# A nanobody against a YlbF family regulator

A lone tryptophan at the end of the target chain marks an otherwise helical binding site on this YlbF family regulator from Eubacteriales. Nanobody variants were ranked against that site, each compared with the best design so far. All complex structures were predicted, and effects on binding were computed from their interfaces rather than measured.

Target sequence: MRKMDKIRQCTENLKRAVQECEAYKGFQKARKELEAYPELREKVMAFRKRNYEIQNLKEEADVYAEMARLEEEYHEIRKNQIISDYLQNELALCCIMQRINLSLVEILDLDIGDFQDIIKW

Starting nanobody: EVQLVESGGGLVQPGRSLTLSCAASGFTTDMFINGWYRQAPGKQRELVAAILGDDTYYADSVKGRFTISRDNAKNSIYLQMNSLRPEDTALYYCARQLSGLNPLRRAVWGQGTQVTVSS

Predicted starting complex, target first:
Amino acid sequence: MRKMDKIRQCTENLKRAVQECEAYKGFQKARKELEAYPELREKVMAFRKRNYEIQNLKEEADVYAEMARLEEEYHEIRKNQIISDYLQNELALCCIMQRINLSLVEILDLDIGDFQDIIKW
Amino acid sequence: EVQLVESGGGLVQPGRSLTLSCAASGFTTDMFINGWYRQAPGKQRELVAAILGDDTYYADSVKGRFTISRDNAKNSIYLQMNSLRPEDTALYYCARQLSGLNPLRRAVWGQGTQVTVSS
């Protein structure tokens, strides 16, 4: 078996493991509840689109002003419990994805503390 | 440029408590995911706790014993560690990243503070 075939098999196993964890199951349950309310879903999707756009701003002096506006929107939409539950479960899933990313980066032997100038924004 | 500085580590006996602090320079917002990670010798760096706004997340191994909190006025993040065990021995790092599931985004890290739990 070629090495790339083994990597693909292990990737599928990793996907299954993530899908079986409580963080993923919780996120999926919260997502399904949100989908029952199109108005709320639209608010969450608009917030996510704006968050994504702000995160991809490069060298902008106004990034902090845009983040402050996004923070006001965040607190407003979270007043709805279904949206709040969705966003809380998203945090749990974010944490799982970051753990996987850290594990993969270690293969490259990048010690963040010793090589700060190598880690690019 | 944001810098993160951890403090509060030390040598303690099992069952005791410690509070770690992470002071950040620069801008702060509730939209940052602030986290505590730890790395024991010979092991991978692992997430201990994270906070985003009012939402928290804890690794199963520390749930019920550790508490993460945020003080925006001081631009600081804390980790209260109770009922410490020898397996909690590690170099503890704080990290900050923007929220969301953007795989291209990376975190800013501190230099770490050592926690040693032994008799």

Numbering runs sequentially along each chain and follows no antibody scheme.

## CDR1 and the terminal tryptophan

The first design put lysine in place of Phe27, a CDR1 residue that rested against the target's Tyr64 and Met67. Computed binding stayed level, and the start was retained. Lysine reached only Tyr64, suggesting that the ring's contact with Met67 was dispensable.

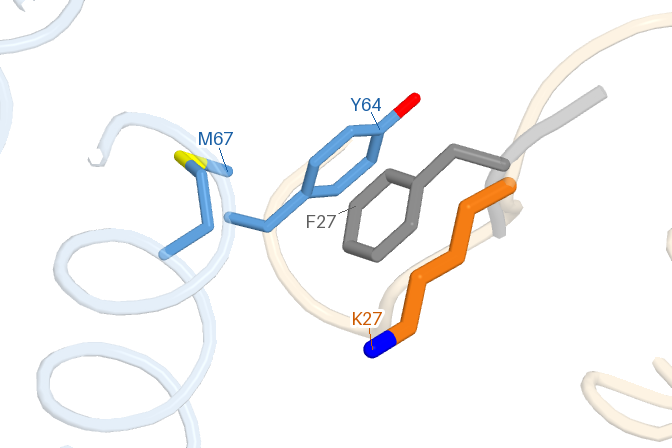
Lysine (new side chain, orange) in place of Phe27 (old, gray), with the target's Tyr64 and Met67 in blue. These views use one predicted model apiece and draw its polar contacts as dashes; the discussion ignores those that don't recur across predictions.

Next came tyrosine in place of both Phe27 and Arg106, the latter a CDR3 residue lying against the target's Trp121. The design ranked about the same and was set aside. Tyr27 preserved the contacts with the target's Tyr64 and Met67, while Tyr106 found no lasting partner.

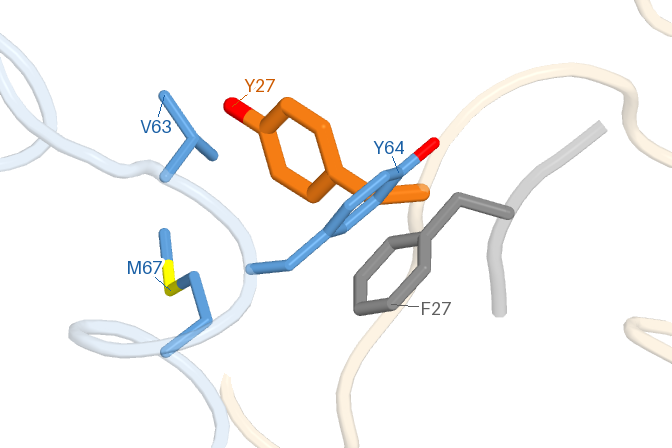
Tyrosine in place of Phe27, beside the target's Val63, Tyr64 and Met67.

## CDR2 and CDR3 along the helices

Glycine in place of Leu101 removed a CDR3 side chain that touched the target's Glu90, Leu93 and Cys94. Computed binding went down. The nanobody could not be placed reliably, perhaps because glycine gave up that packing and loosened the loop.

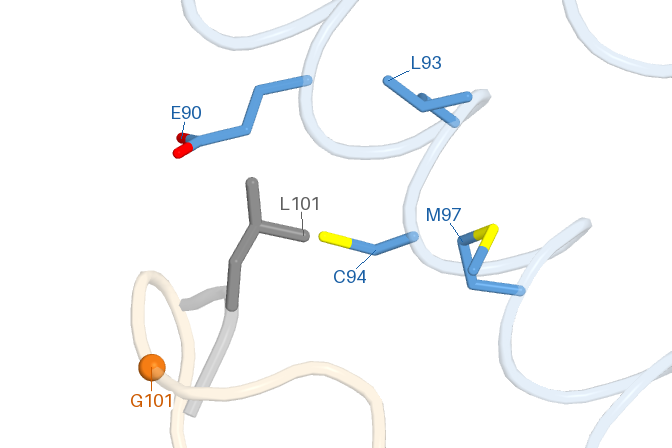
Glycine in place of Leu101, near the target's Glu90, Leu93, Cys94 and Met97.

Valine was tried in place of Asp55, which formed a salt bridge from CDR2 to the target's Arg78 and leaned on Gln88. The result was a predicted loss, with no dependable binding geometry. Valine cannot pair with arginine, so the missing charge was a plausible cause.

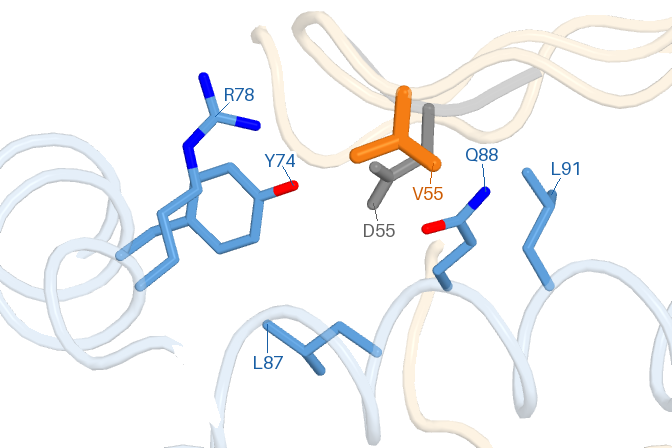
Valine in place of Asp55, with the target's Tyr74, Arg78 and Gln88.

Alanine went in place of Ser99, which hydrogen-bonded to the target's Asn51 and, through the backbone, to Gln55. This design ranked worse, and its position on the target was uncertain. Alanine lacks only serine's hydroxyl, so the bond to Asn51 probably mattered.

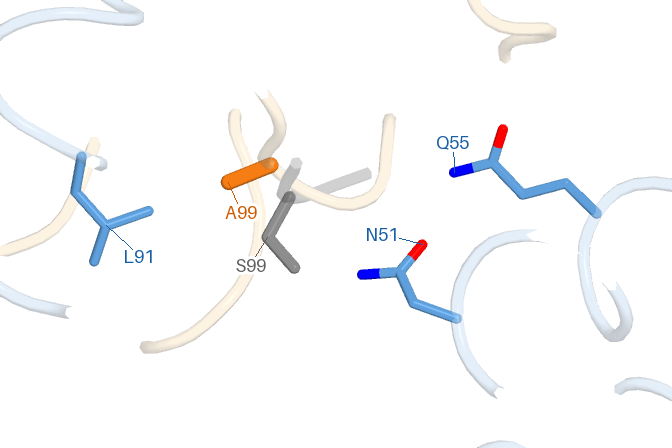
Alanine in place of Ser99, near the target's Asn51, Gln55 and Leu91.

Histidine in place of Asn102 altered a CDR3 residue with no consistent target contact. Computed binding held steady, and the substitution was not kept. The new ring met the target's Tyr52, but contacts elsewhere with its Glu90 and Glu106 lapsed, possibly cancelling any benefit.

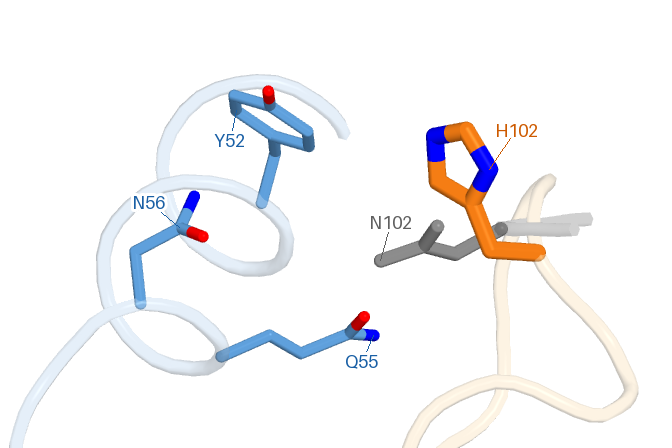
Histidine in place of Asn102, beside the target's Tyr52, Gln55 and Asn56.

Another design combined valine in place of Asp55 with lysine in place of Arg106, changing the partners of the target's Arg78 and Trp121. It ranked worse and yielded no trustworthy arrangement of the complex. Valine alone had done likewise, so lysine need not have contributed.

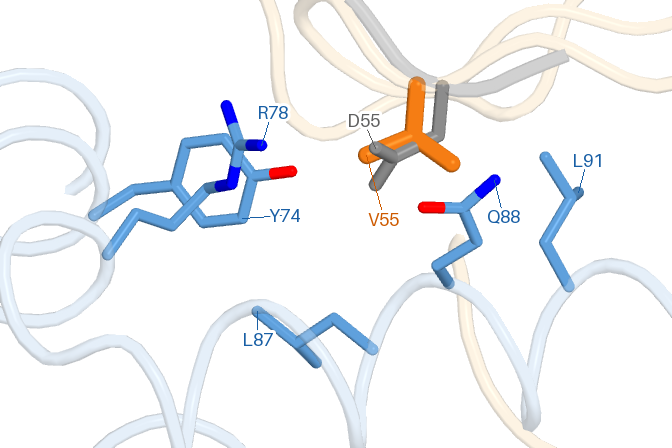
Valine in place of Asp55, among the target's Arg78, Leu87, Gln88 and Leu91.

Histidine in place of Leu101 revisited the contact with the target's Glu90, Leu93 and Cys94. There was no clear predicted gain or loss, so the start remained the best design so far. Histidine lay against the target's Arg48 and Glu90 and hydrogen-bonded to both, apparently an even trade for leucine's nonpolar packing.

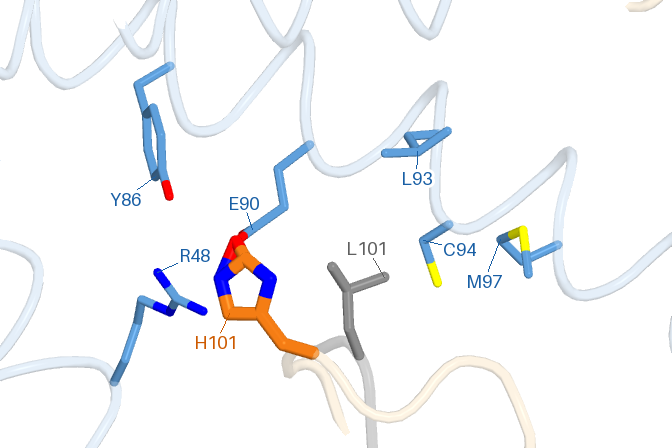
Histidine in place of Leu101, with the target's Arg48, Glu90, Leu93 and Cys94.

## CDR1 beside the target's Glu71

Methionine in place of Phe27 came together with arginine in place of Asp30. The phenylalanine had touched the target's Tyr64 and Met67. The aspartate had hydrogen-bonded to the target's His75 and made a backbone hydrogen bond with Glu71, whose negative charge sat close to its own.

Computed binding went up sharply, and both substitutions were carried forward. Arg30 formed a salt bridge with the target's Glu71 and lay along Met67 and Ala68, while Met27 made a backbone hydrogen bond with the target's Tyr64. The binder's Arg70 also paired with Glu71. Turning repulsion into attraction was a likely explanation, although neither substitution was tested alone.

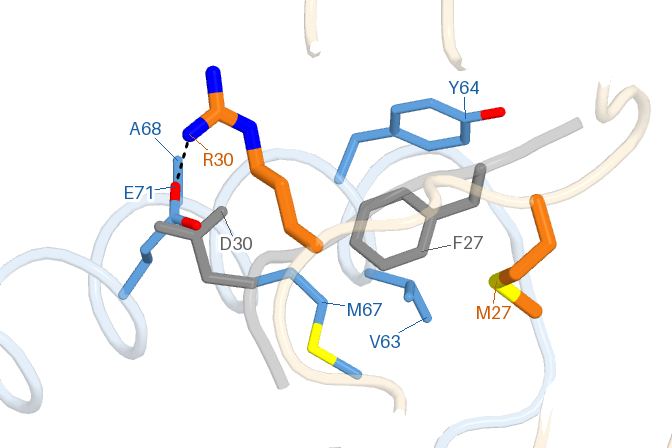
Arginine in place of Asp30 and methionine in place of Phe27, with the old binder laid onto the new pose near the target's Tyr64, Met67 and Glu71.

## CDR3 and CDR2 across the helical face

Tyrosine was then put in place of Leu101, which at this stage touched the target's Phe27, Glu90, Leu93 and Cys94. The modelled interface improved, making this the best design so far. Tyrosine settled against the target's Met97 and Asn101 and hydrogen-bonded to the latter. Its long, polar-tipped ring may have reached surface that leucine and histidine could not use.

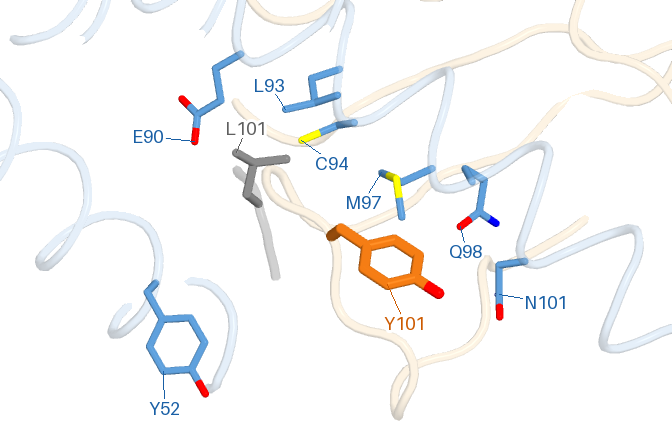
Tyrosine in place of Leu101, near the target's Glu90, Cys94, Met97 and Asn101.

In CDR2, arginine in place of Ala50 accompanied glutamate in place of Asp55. The alanine had only grazed the target's Leu91 and Cys95, whereas the aspartate engaged its Tyr74, Arg78 and Gln88. The predicted loss was large, and no reliable placement emerged. A bulky, charged arginine may have crowded a nonpolar patch, but the longer acid could also have been responsible.

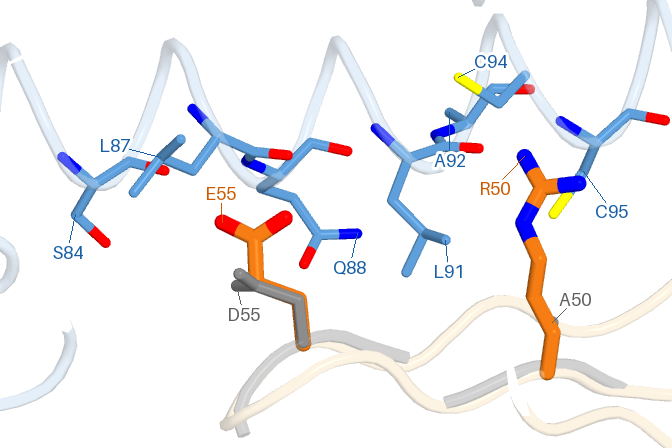
Arginine in place of Ala50 and glutamate in place of Asp55, laid onto the earlier design's pose near the target's Gln88, Leu91 and Cys95.

Asparagine in place of Asp54 neutralized a residue with a hydrogen bond to the target's His75 and a backbone bond to Tyr74. Computed binding went down. Asparagine merely brushed the target's Tyr74, His75 and Arg78, suggesting that an acid better suited this rather basic patch.

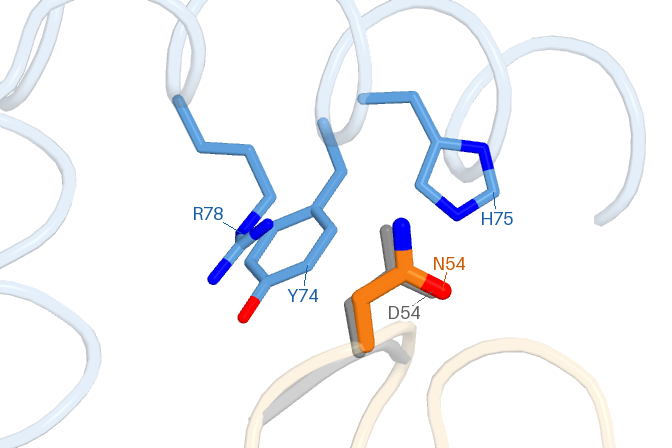
Asparagine in place of Asp54, beside the target's Tyr74, His75 and Arg78.

## The edges of the site

Tyrosine in place of Arg106, the neighbor of the target's Trp121, was now tried alone. The design ranked far worse. Tyrosine still touched Trp121, but CDR1 contacts shifted, with Arg30 leaving the target's Met67 and Ala68. The contacts did not explain so large a drop, especially as the earlier design containing Tyr106 had held level.

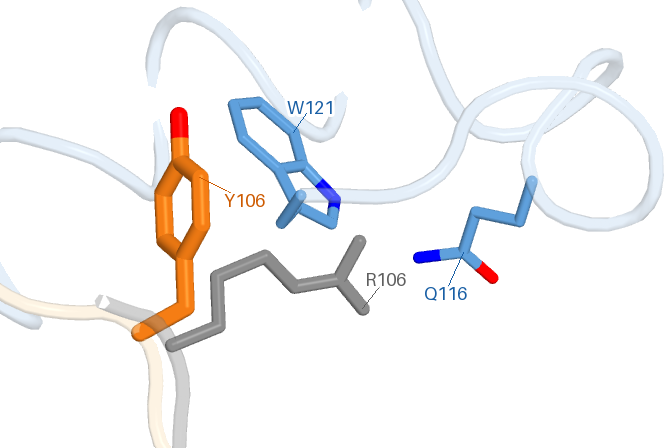
Tyrosine in place of Arg106, with the target's Gln116 and Trp121.

Asparagine in place of Arg30 was paired with arginine in place of Thr56. The old residues had supplied, respectively, a salt bridge to the target's Glu71 and a backbone hydrogen bond to its Gln88. The modelled interface deteriorated markedly. Arg56 kept the backbone bond, while Asn30 touched Glu71 without a charge pair, which made the lost bridge the likelier cause.

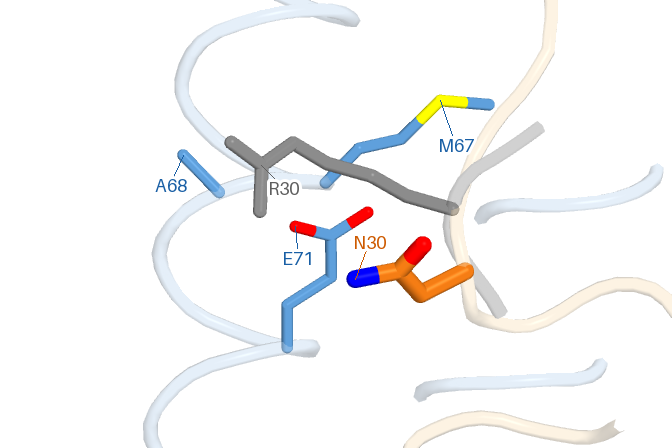
Asparagine in place of Arg30, near the target's Met67, Ala68 and Glu71.

Glutamate in place of Arg105 reversed the charge of a CDR3 residue hydrogen-bonded to the target's Asn56. A predicted loss followed. Glutamate held no stable contact, so the arginine had probably helped to tether the loop.

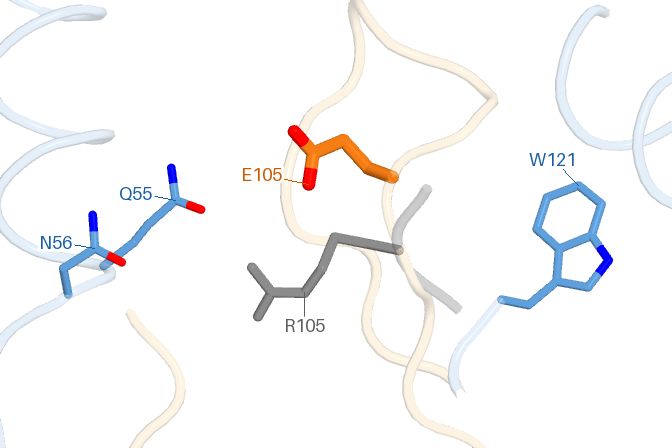
Glutamate in place of Arg105, with the target's Gln55, Asn56 and Trp121.

## CDR1 and CDR2 around the target's Tyr74

Phenylalanine went in place of Met31, which nestled among the target's Met67, Leu70, Glu71 and Tyr74. Computed binding went up, and Phe31 joined Met27, Arg30 and Tyr101 in the best design so far. It contacted the target's Phe47, Leu70, Glu71 and Tyr74 and made backbone hydrogen bonds with Asn51 and Gln55. A rigid ring probably filled this partly aromatic pocket better than flexible methionine.

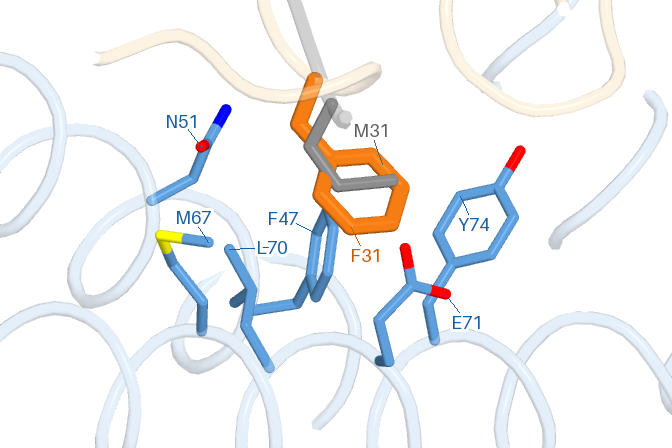
Phenylalanine in place of Met31, among the target's Phe47, Leu70, Glu71 and Tyr74.

The following design had phenylalanine in place of Met27, which touched the target's Val63 and Tyr64, and alanine in place of Asp55, the partner of the target's Arg78. It ranked worse. Phe27 had no persistent contact, and Ala55 rested on the target's Gln88 and Leu91 while the binder's Asp54 took over the bridge to Arg78. Either substitution could have carried the cost.

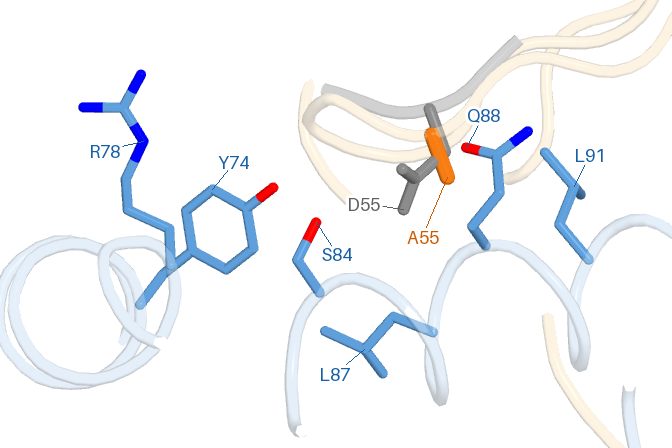
Alanine in place of Asp55, near the target's Arg78, Gln88 and Leu91.

Tyrosine in place of Phe32 added a hydroxyl to a ring lying against the target's Gln55. Computed binding was essentially unchanged, and phenylalanine stayed. Tyrosine made the same contact, suggesting that the ring was what counted.

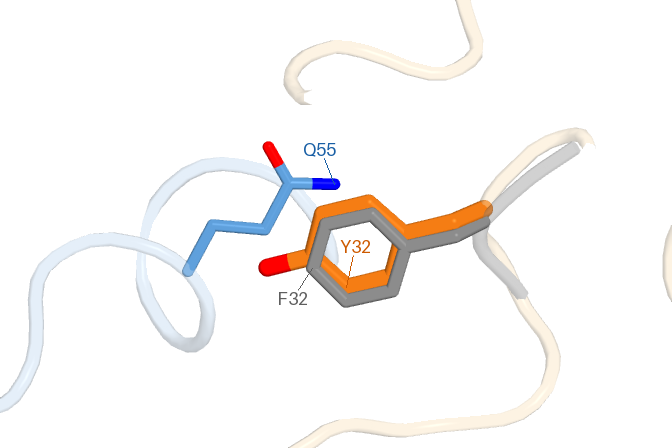
Tyrosine in place of Phe32, beside the target's Gln55.

Aspartate in place of Arg30 and glutamate in place of Asp55 changed the residues bridging to the target's Glu71 and Arg78. Computed binding went down steeply, and the nanobody shifted on the target. Glu55 still paired with Arg78, but Asp30 brought a negative charge next to Glu71. That repulsion was the more plausible cause, though the two effects were not separated.

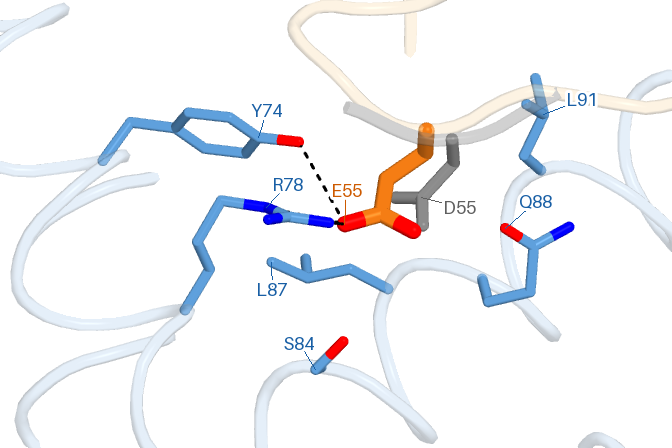
Glutamate in place of Asp55, with the target's Tyr74, Arg78, Leu87 and Gln88.

## The whole interface

The best design overall carried Met27, Arg30, Phe31 and Tyr101. It ranked far better than the start, and its interface was predicted with moderate confidence.

Final nanobody: EVQLVESGGGLVQPGRSLTLSCAASGMTTRFFINGWYRQAPGKQRELVAAILGDDTYYADSVKGRFTISRDNAKNSIYLQMNSLRPEDTALYYCARQLSGYNPLRRAVWGQGTQVTVSS

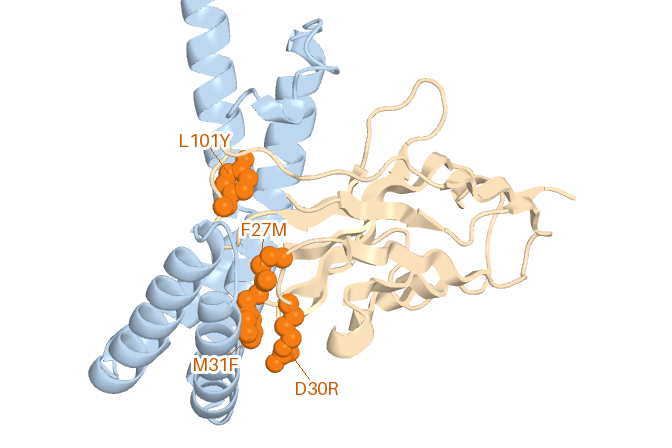
The final complex, with the target pale blue, the binder pale orange and the side chains that differ from the start as orange spheres.

In CDR1, the predictions favored a positive side chain at position 30 facing the target's Glu71, though only paired substitutions supported this, and an aromatic ring at 31 near its Phe47 and Tyr74. In CDR2 they favored aspartates at 54 and 55, beside the target's Tyr74 and Arg78. CDR3 fared best with serine at 99 bonding to the target's Asn51, arginines at 105 and 106, and tyrosine at 101, which finally lay against the target's Cys94 and Met97. The binder's Ile33, Tyr37, Leu47, Leu52, Tyr57 and Trp109, never varied, covered the target's nonpolar Leu91, Cys95 and Leu102.

Binder positions 27, 32 and 102 tolerated the single substitutions tried. The predictions argued against an acid at 30 or 105, a neutral residue at 54 or 55, loss of the hydroxyl at 99, and glycine at 101.